Student: The target is bacterial small ribosomal subunit protein uS7, and the site is its last helix and C-terminal tail.

Its sequence is: MPRRKRVSRRSESDKHSKETKKYEYRRGVRRLEVVDPKYQSRNVASFIGKLMVDGKKSLAERILYQAFALIEQRQKRPALEVFEQAIRNATPTVEVKPRRVGGSTYQVPVDVRKERGLSLAMRWLIRSARARTGKSMVEKLASEIMDAAAGQGATIKKREETHRMAESNKAFIHYRW

The starting 63-residue minibinder is: SKEEALKILNSLKEEANDLLLKSLQKAAKTAKSFKEFKKIQNAALEFFKKVKEIIMREMKKAQ

Backbone model:
């Protein structure tokens, strides 16, 4: 494990955002500024949180960092840049939300807030990666992230379908009798 | 009776709305490109408009 991970949440490479944030977290302060120890990125930290199963954070970190190493090997560019591009490409701007009107439920188009959009993109990336076959999770995740960064893959298809569904319901509401 | 005709026509109106919704949602789920999506969506809207015209004409006759 890289030394940053070894230092258990406290990186000696820096007082990343100051130890105060970790200390406040332990005192019950909100977790709004938690970042990952290797890349100092909120998006990476959030993604690890969504990737982990049964509270196994160290395993999720290893999987993602190894996927990043694979991305850098194949694309010859920083994995964080590819990852951020994948998230931007996968982030929806509209979706449908159920609304109750006169005893009936309709799917109404709504704008997606930035934080929710990031959450959806990350969940779709993880779900799509897990749905791939025949390879380790490291390879599946690297492949899905690279595809999404190129505007391709199941995650991007889900974003496009979400946008089309919002447009379809908008049309229905406008034309229905 | 005119009352029965209007009941049937109102039922058909509800079915037309349901078909429109299902057709538009199917277009969103099955289309492989934005161009294909709009083509399917426009066809569903054109069909709905024709059905609506027919039902409205028959409702006017039944009043």
């Amino acid at each position: 494990m890289p030394r940053r991970k070894r230092v258990s949440r406290r990186s000696e490479s820096d007082k990343h955002s100051k130890e105060t944030k970790k200390y406040e977290y332990r005192r019950g302060v909100r977790r709004l500024e938690v970042v990952d120890p290797k890349y100092q990125s909120r998006n990476v930290a959030s993604f690890i949180g969504k990737l982990m199963v049964d509270g196994k954070k160290s395993l999720a970190e290893r999987i993602l960092y190894q996927a990043f190493a694979l991305i850098e090997q194949r694309q010859k560019r920083p994995a964080l840049e590819v990852f951020e591009q994948a998230i931007r490409n996968a982030t929806p701007t509209v979706e449908v939300k159920p609304r109750r009107v006169g005893g009936s439920t309709y799917q109404v188009p709504v704008d997606v807030r930035k934080e929710r959009g990031l959450s959806l993109a990350m969940r779709w990336l993880i779900r799509s990666a897990r749905a791939r076959t025949g390879k380790s999770m490291v390879e599946k995740l690297a492949s899905e992230i690279m595809d999404a960064a190129a505007g391709q893959g199941a995650t991007i298809k889900k974003r496009e379908e979400t946008h089309r569904m919002a447009e379809s319901n908008k049309a229905f509401i406008h034309y229905r009798w | 009776s005119k009352e029965e005709a209007l009941k049937i026509l109102n039922s058909l109106k509800e079915e037309a709305n349901d078909l429109l919704l299902k057709s538009l949602q199917k277009a969103a789920k099955t289309a492989k490109s934005f161009k294909e999506f709009k083509k399917i969506q426009n066809a569903a809207l054109e069909f709905f408009k024709k059905v609506k015209e027919i039902i409205m004409r028959e409702m006017k006759k039944a009043q």

Tutor: Two binder helices meet the target between Arg164 and Trp177. All structures and effects on binding here come from computation, not experiment.

Student: Say we engineer L20F into the binder. Gain, loss, or no real change in predicted binding?

Tutor: No real change. In helix 1, Leu20 rests against target Phe172. The larger phenylalanine also reaches target Tyr175, but binder Lys49 loses its contact there. The starting design remains the current lead.

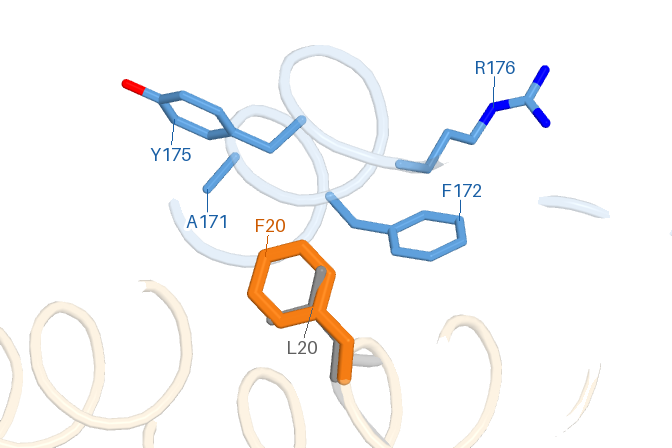
L20F with target Phe172 and Tyr175, showing the old side chain in gray, the new in orange and target residues in blue. Each close-up shows one of several predicted models, with close polar atoms joined by dashes; the text counts only contacts that most of the models share.

Student: Where does the N10Y, K22A design stand relative to the current lead?

Tutor: Far behind, with no reliable predicted pose. Neither original helix 1 residue steadily touches the target, so the contacts don't explain this.

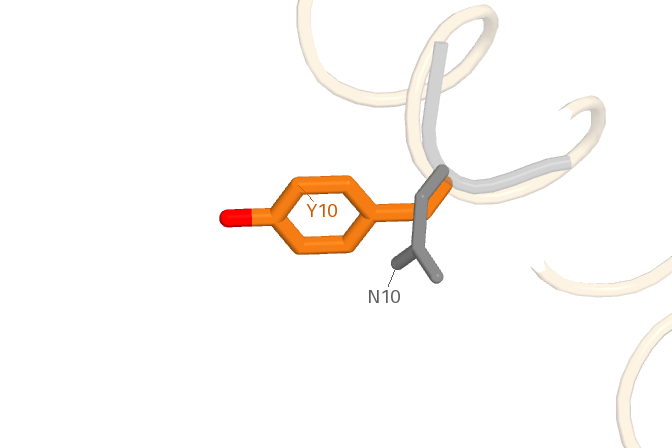
N10Y, laid onto the earlier design's pose.

Student: Does the F34Y design still hold onto the target as well?

Tutor: Yes, it is predicted to hold even better, and becomes the current lead. Phe34 in helix 2 has no steady target contact. Tyrosine adds a hydroxyl, a good donor for a carboxylate, and both hydrogen-bonds to and packs against target Glu167, which probably explains the gain. Binder Asn17 also picks up contact with target Arg176.

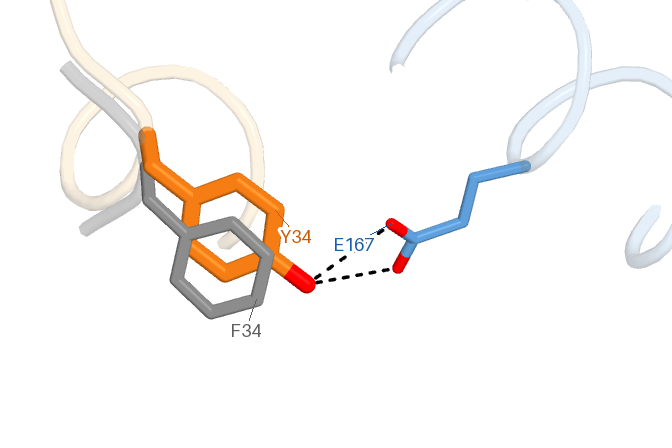
F34Y with target Glu167.

Student: Is L24Q with F37K predicted to be an improvement?

Tutor: No, a large step backward, with no dependable pose. Binder Leu24 in helix 1 sits against target Ser168, Ala171 and Phe172, while Phe37 in helix 2 lies along target Arg164 and Glu167. Polar replacements may spoil either patch of packing.

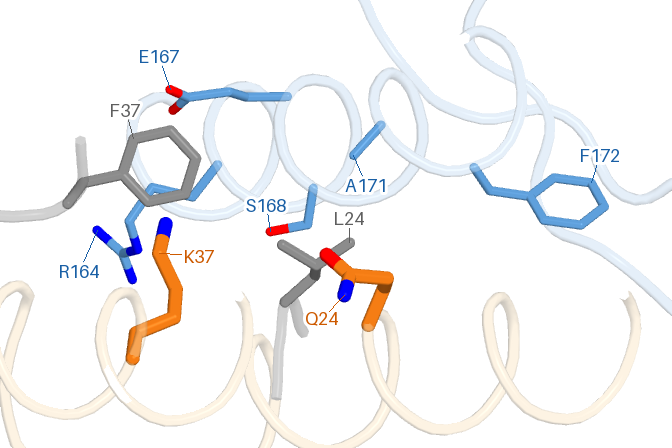
L24Q and F37K with target Arg164, Glu167 and Phe172.

Student: Should I prioritize L20K with Q41K when choosing binders to make?

Tutor: No, predicted binding falls sharply and the pose is uncertain. Binder Gln41 in helix 2 only grazes target Glu167, Ser168 and Ala171. L20K puts a charge where leucine meets target Phe172, a plausible cost, though this design can't separate the mutations.

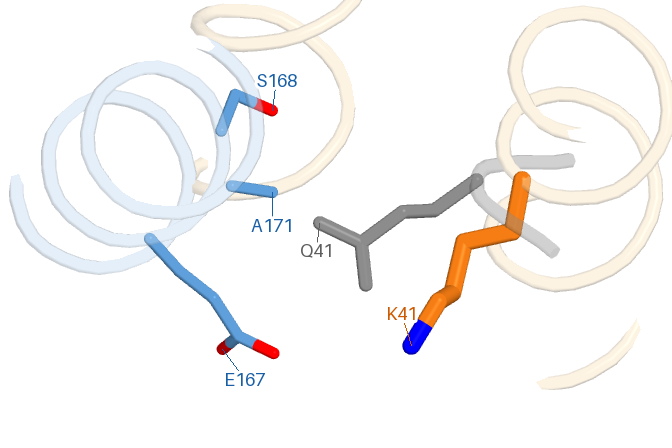
Q41K, laid onto the earlier pose, with target Glu167, Ser168 and Ala171.

Student: Say we introduce F37D and M56L. Gain, loss, or no change?

Tutor: A large predicted loss, without a trustworthy pose. Aspartate replaces the binder's ring with a negative charge near target Glu167, which may repel it. Leucine could also disturb the contact that Met56, late in helix 2, makes with target Trp177.

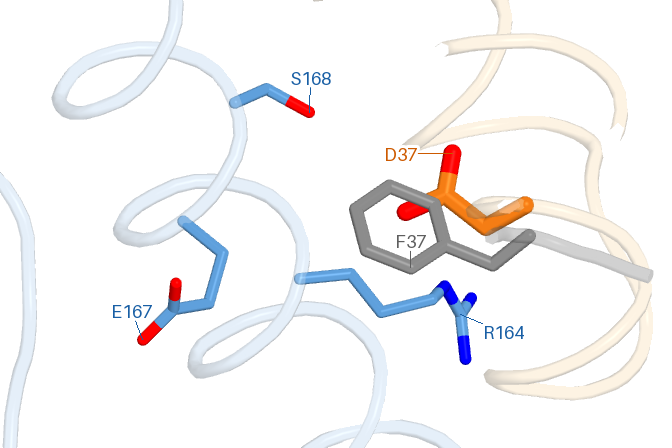
F37D with target Arg164, Glu167 and Ser168.

Student: Where does L45M with K52D stand?

Tutor: Far behind the current lead, and the prediction can't place it reliably. In helix 2, Leu45 meets target Tyr175 and Lys52 meets target Trp177. Flexible methionine or short, charged aspartate may fit those rings poorly.

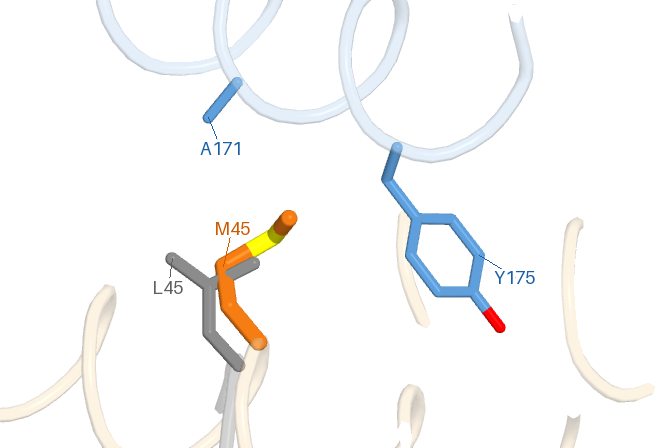
L45M with target Ala171 and Tyr175.

Student: With M56K alone, does the binder hold on as well as before?

Tutor: No, it is predicted to hold far less well. Methionine lies against target Trp177, whereas lysine finds no steady contact in this design, and binder Lys49 comes away from target Tyr175. The lost packing may account for the drop.

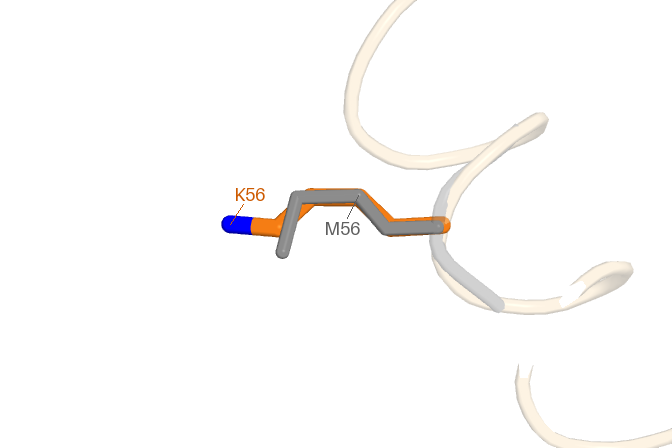
M56K, with the old binder laid onto the new pose.

Student: Is F37Y with K49W predicted to improve on the current lead?

Tutor: No, it is a big step backward, with an unresolved pose. Binder position 37 gains a hydroxyl near target Arg164 and Glu167, and position 49 gains a bulky ring near target Tyr175. Either might crowd the interface.

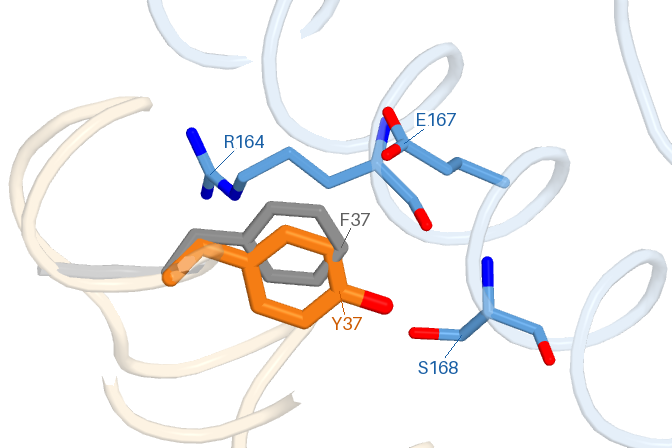
F37Y, laid onto the earlier pose, with target Arg164, Glu167 and Ser168.

Student: Should I prioritize F37V with Q41K?

Tutor: No, expected binding drops steeply and no clear pose emerges. Valine probably can't cover target Arg164 and Glu167 as Phe37 does. Still, every replacement of binder Phe37 so far comes with a second mutation, so the case for its ring is indirect.

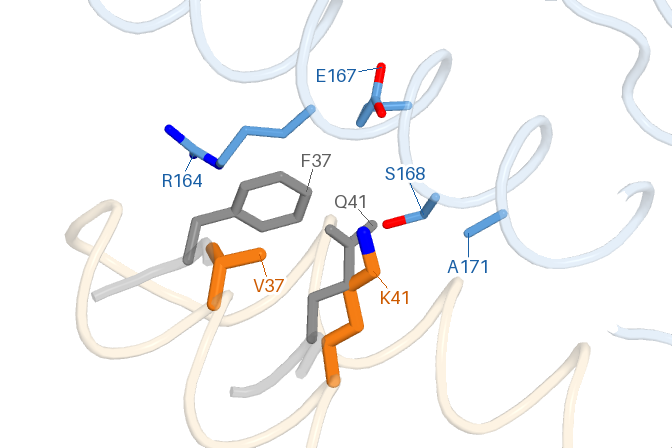
F37V and Q41K with target Arg164, Glu167, Ser168 and Ala171.

Student: Say we make only L24S. Gain, loss, or no change?

Tutor: A large loss in computed binding. Serine keeps contact with target Ser168 but loses Ala171, Phe172 and the backbone hydrogen bond to Ser168. Binder Phe37 now touches Ser168 too, which apparently can't make up for leucine's missing hydrophobic bulk.

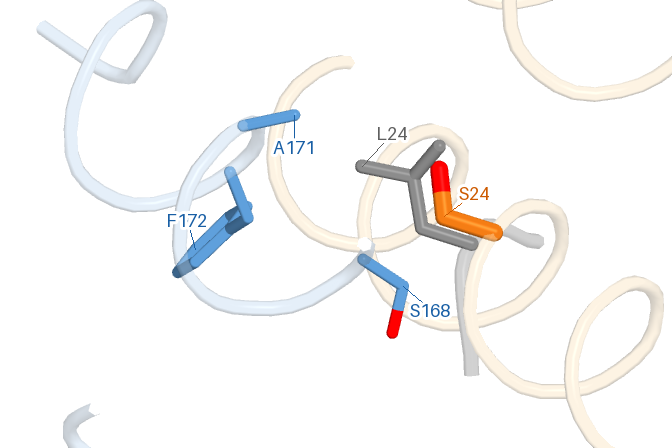
L24S with target Ser168, Ala171 and Phe172.

Student: Where does K52E stand against the current lead?

Tutor: Far behind in predicted binding. Glutamate still touches target Trp177, but its negative charge may suit the electron-rich ring and the chain's terminal carboxylate less well than lysine's positive one. Binder Lys49 also leaves target Tyr175, although that happens with L20F at no net cost.

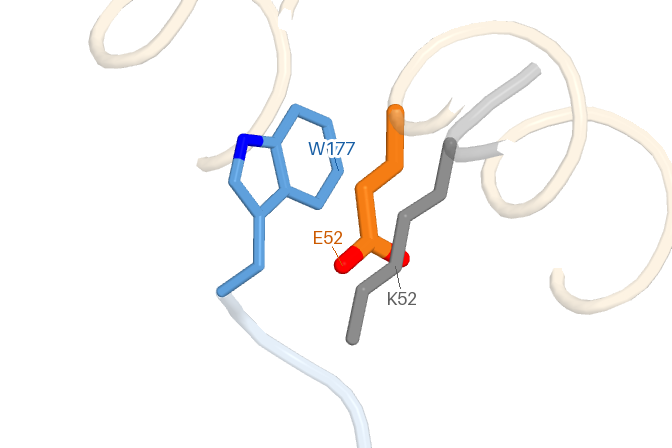
K52E with target Trp177.

Student: Does the design with Q41K and M56K hold on as well as before?

Tutor: Yes, and even better in the prediction, so it becomes the current lead, with F34Y retained. Where Gln41 only brushes the target, Lys41 forms a salt bridge with Glu167. Binder Lys56 now lies against target Trp177, as methionine does, and binder Phe48 gains contact with target Arg176.

Since M56K alone does badly, adding Q41K makes the difference, perhaps by settling the pose so that Lys56 reaches the ring. The earlier Q41K setbacks therefore probably reflect its partner mutations. Whether Lys56 beats methionine alongside Lys41 is untested.

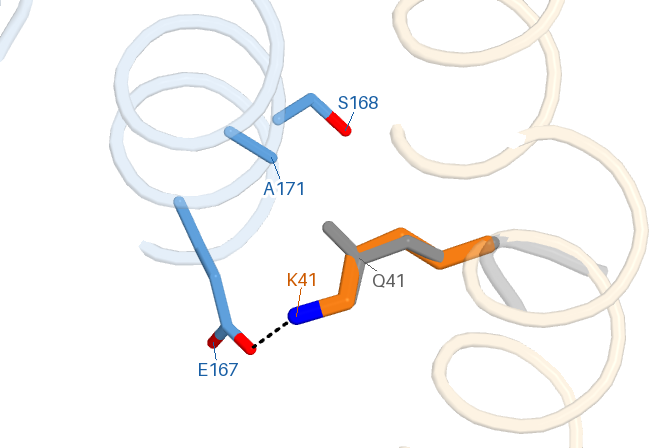
Q41K with target Glu167, Ser168 and Ala171.

Student: Is F48V predicted to improve on this new lead?

Tutor: No, it is a major step backward, leaving the pose in doubt. Phe48 in helix 2 offers target Arg176 a broad aromatic surface that valine probably can't match. The ring may also support the binder's own fold.

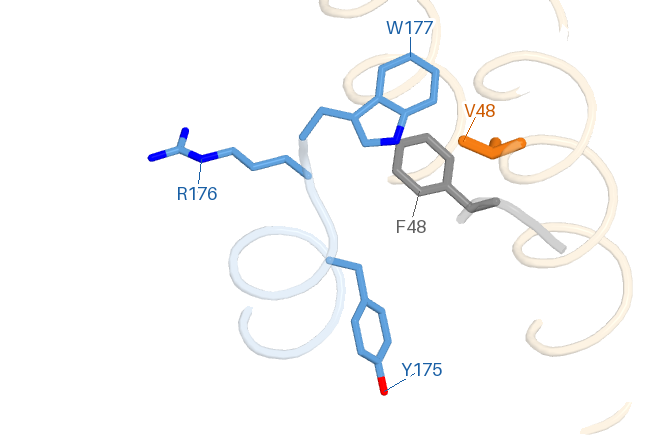
F48V with target Tyr175, Arg176 and Trp177.

Student: Should I prioritize K52F with I55W?

Tutor: No, predicted binding falls a long way. Both helix 2 positions still touch target Trp177, and binder Ala16 and Val51 join them, but Phe48 loses target Arg176. That loss, or the removal of Lys52's charge, may outweigh the extra packing.

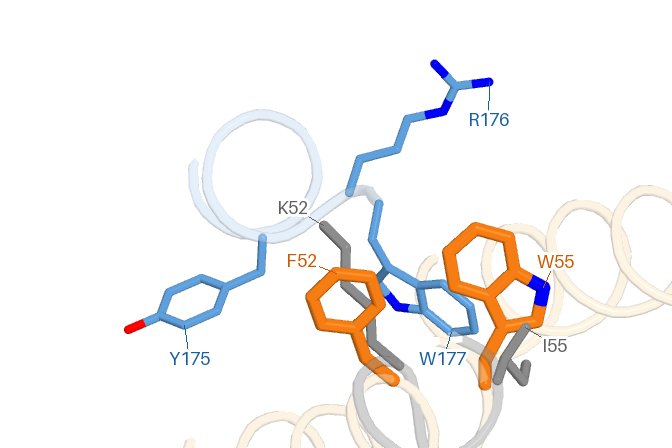
K52F and I55W with target Tyr175, Arg176 and Trp177.

Student: Say we engineer in N17F and K49Q. Gain, loss, or no change?

Tutor: A large predicted loss, with no convincing pose. Asn17 in helix 1 touches target Arg176 and Trp177 and hydrogen-bonds to the latter's backbone, which a phenylalanine side chain can't do. K49Q removes a charge beside target Tyr175, and either mutation could be responsible.

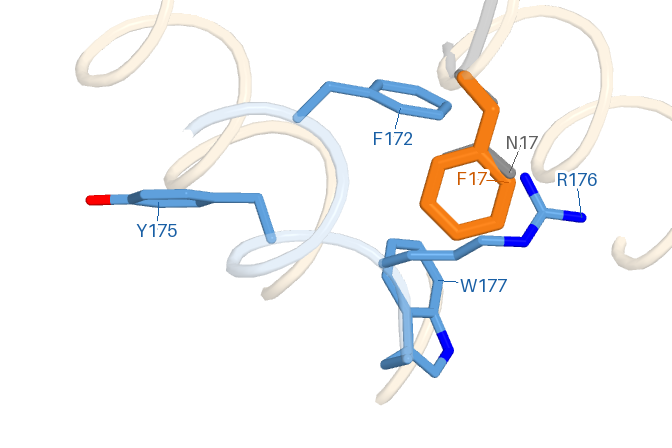
N17F with target Phe172, Tyr175, Arg176 and Trp177.

Student: Does the K13M design still hold on as well?

Tutor: No, it is expected to hold much less well, and its placement is uncertain. Lys13 in helix 1 flanks target Trp177. Methionine is similarly long but neutral, suggesting that the charge matters, either to the target's tail or to the binder's own helix.

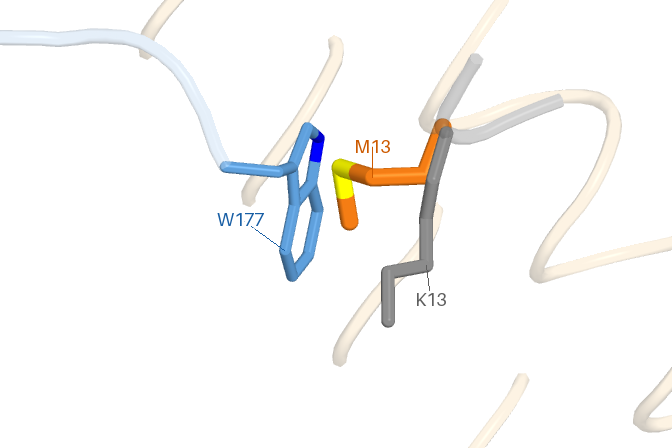
K13M, laid onto the earlier pose, with target Trp177.

Student: Is K29R predicted to be an improvement?

Tutor: No, roughly equal, so the current lead stays. At this position late in helix 1, lysine and arginine both rest against target Met165, and either long, positive side chain seems to serve.

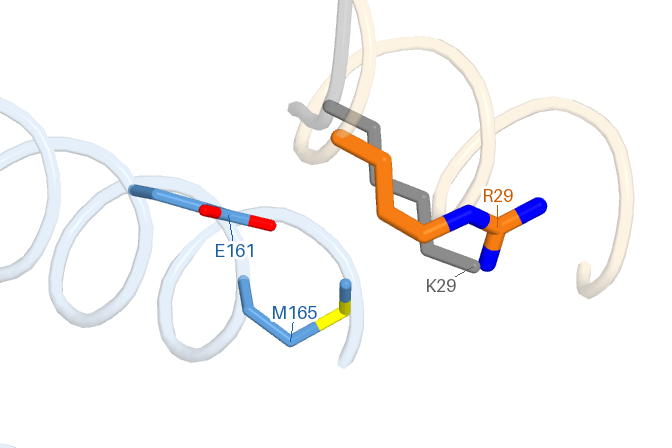
K29R with target Glu161 and Met165.

Student: Which design comes out best overall?

Tutor: The one carrying F34Y, Q41K and M56K. It is predicted to bind better than the start, with a confidently modelled interface.

Its sequence is: SKEEALKILNSLKEEANDLLLKSLQKAAKTAKSYKEFKKIKNAALEFFKKVKEIIKREMKKAQ

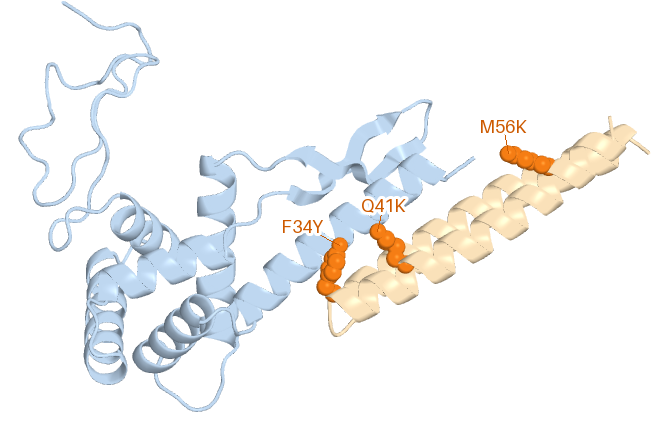
The final complex, with the target pale blue, the binder pale orange and side chains that differ from the start as orange spheres.

Student: What does this target want from a binder?

Tutor: The predictions favor surrounding target Glu167 with hydrogen-bond donors and positive charge, here binder Tyr34, Lys38 and Lys41, with Phe37 packed alongside. For target Ala171, Phe172 and Tyr175, they favor hydrophobic cover from binder Leu20, Leu21, Leu24 and Leu45, with the clearest evidence for Leu24.

At the target's tail, they favor binder Phe48 against Arg176, Asn17 bonding to the Trp177 backbone, and Lys13 and Lys52 around Trp177, joined by Ile55 and Lys56.

They argue against shrinking binder Leu24 or Phe48, neutralizing Lys13, making position 52 acidic and, less directly, replacing Phe37 or piling aromatics around target Trp177. They also favor judging mutations in context, since M56K fares badly alone yet belongs to the best design when paired with Q41K.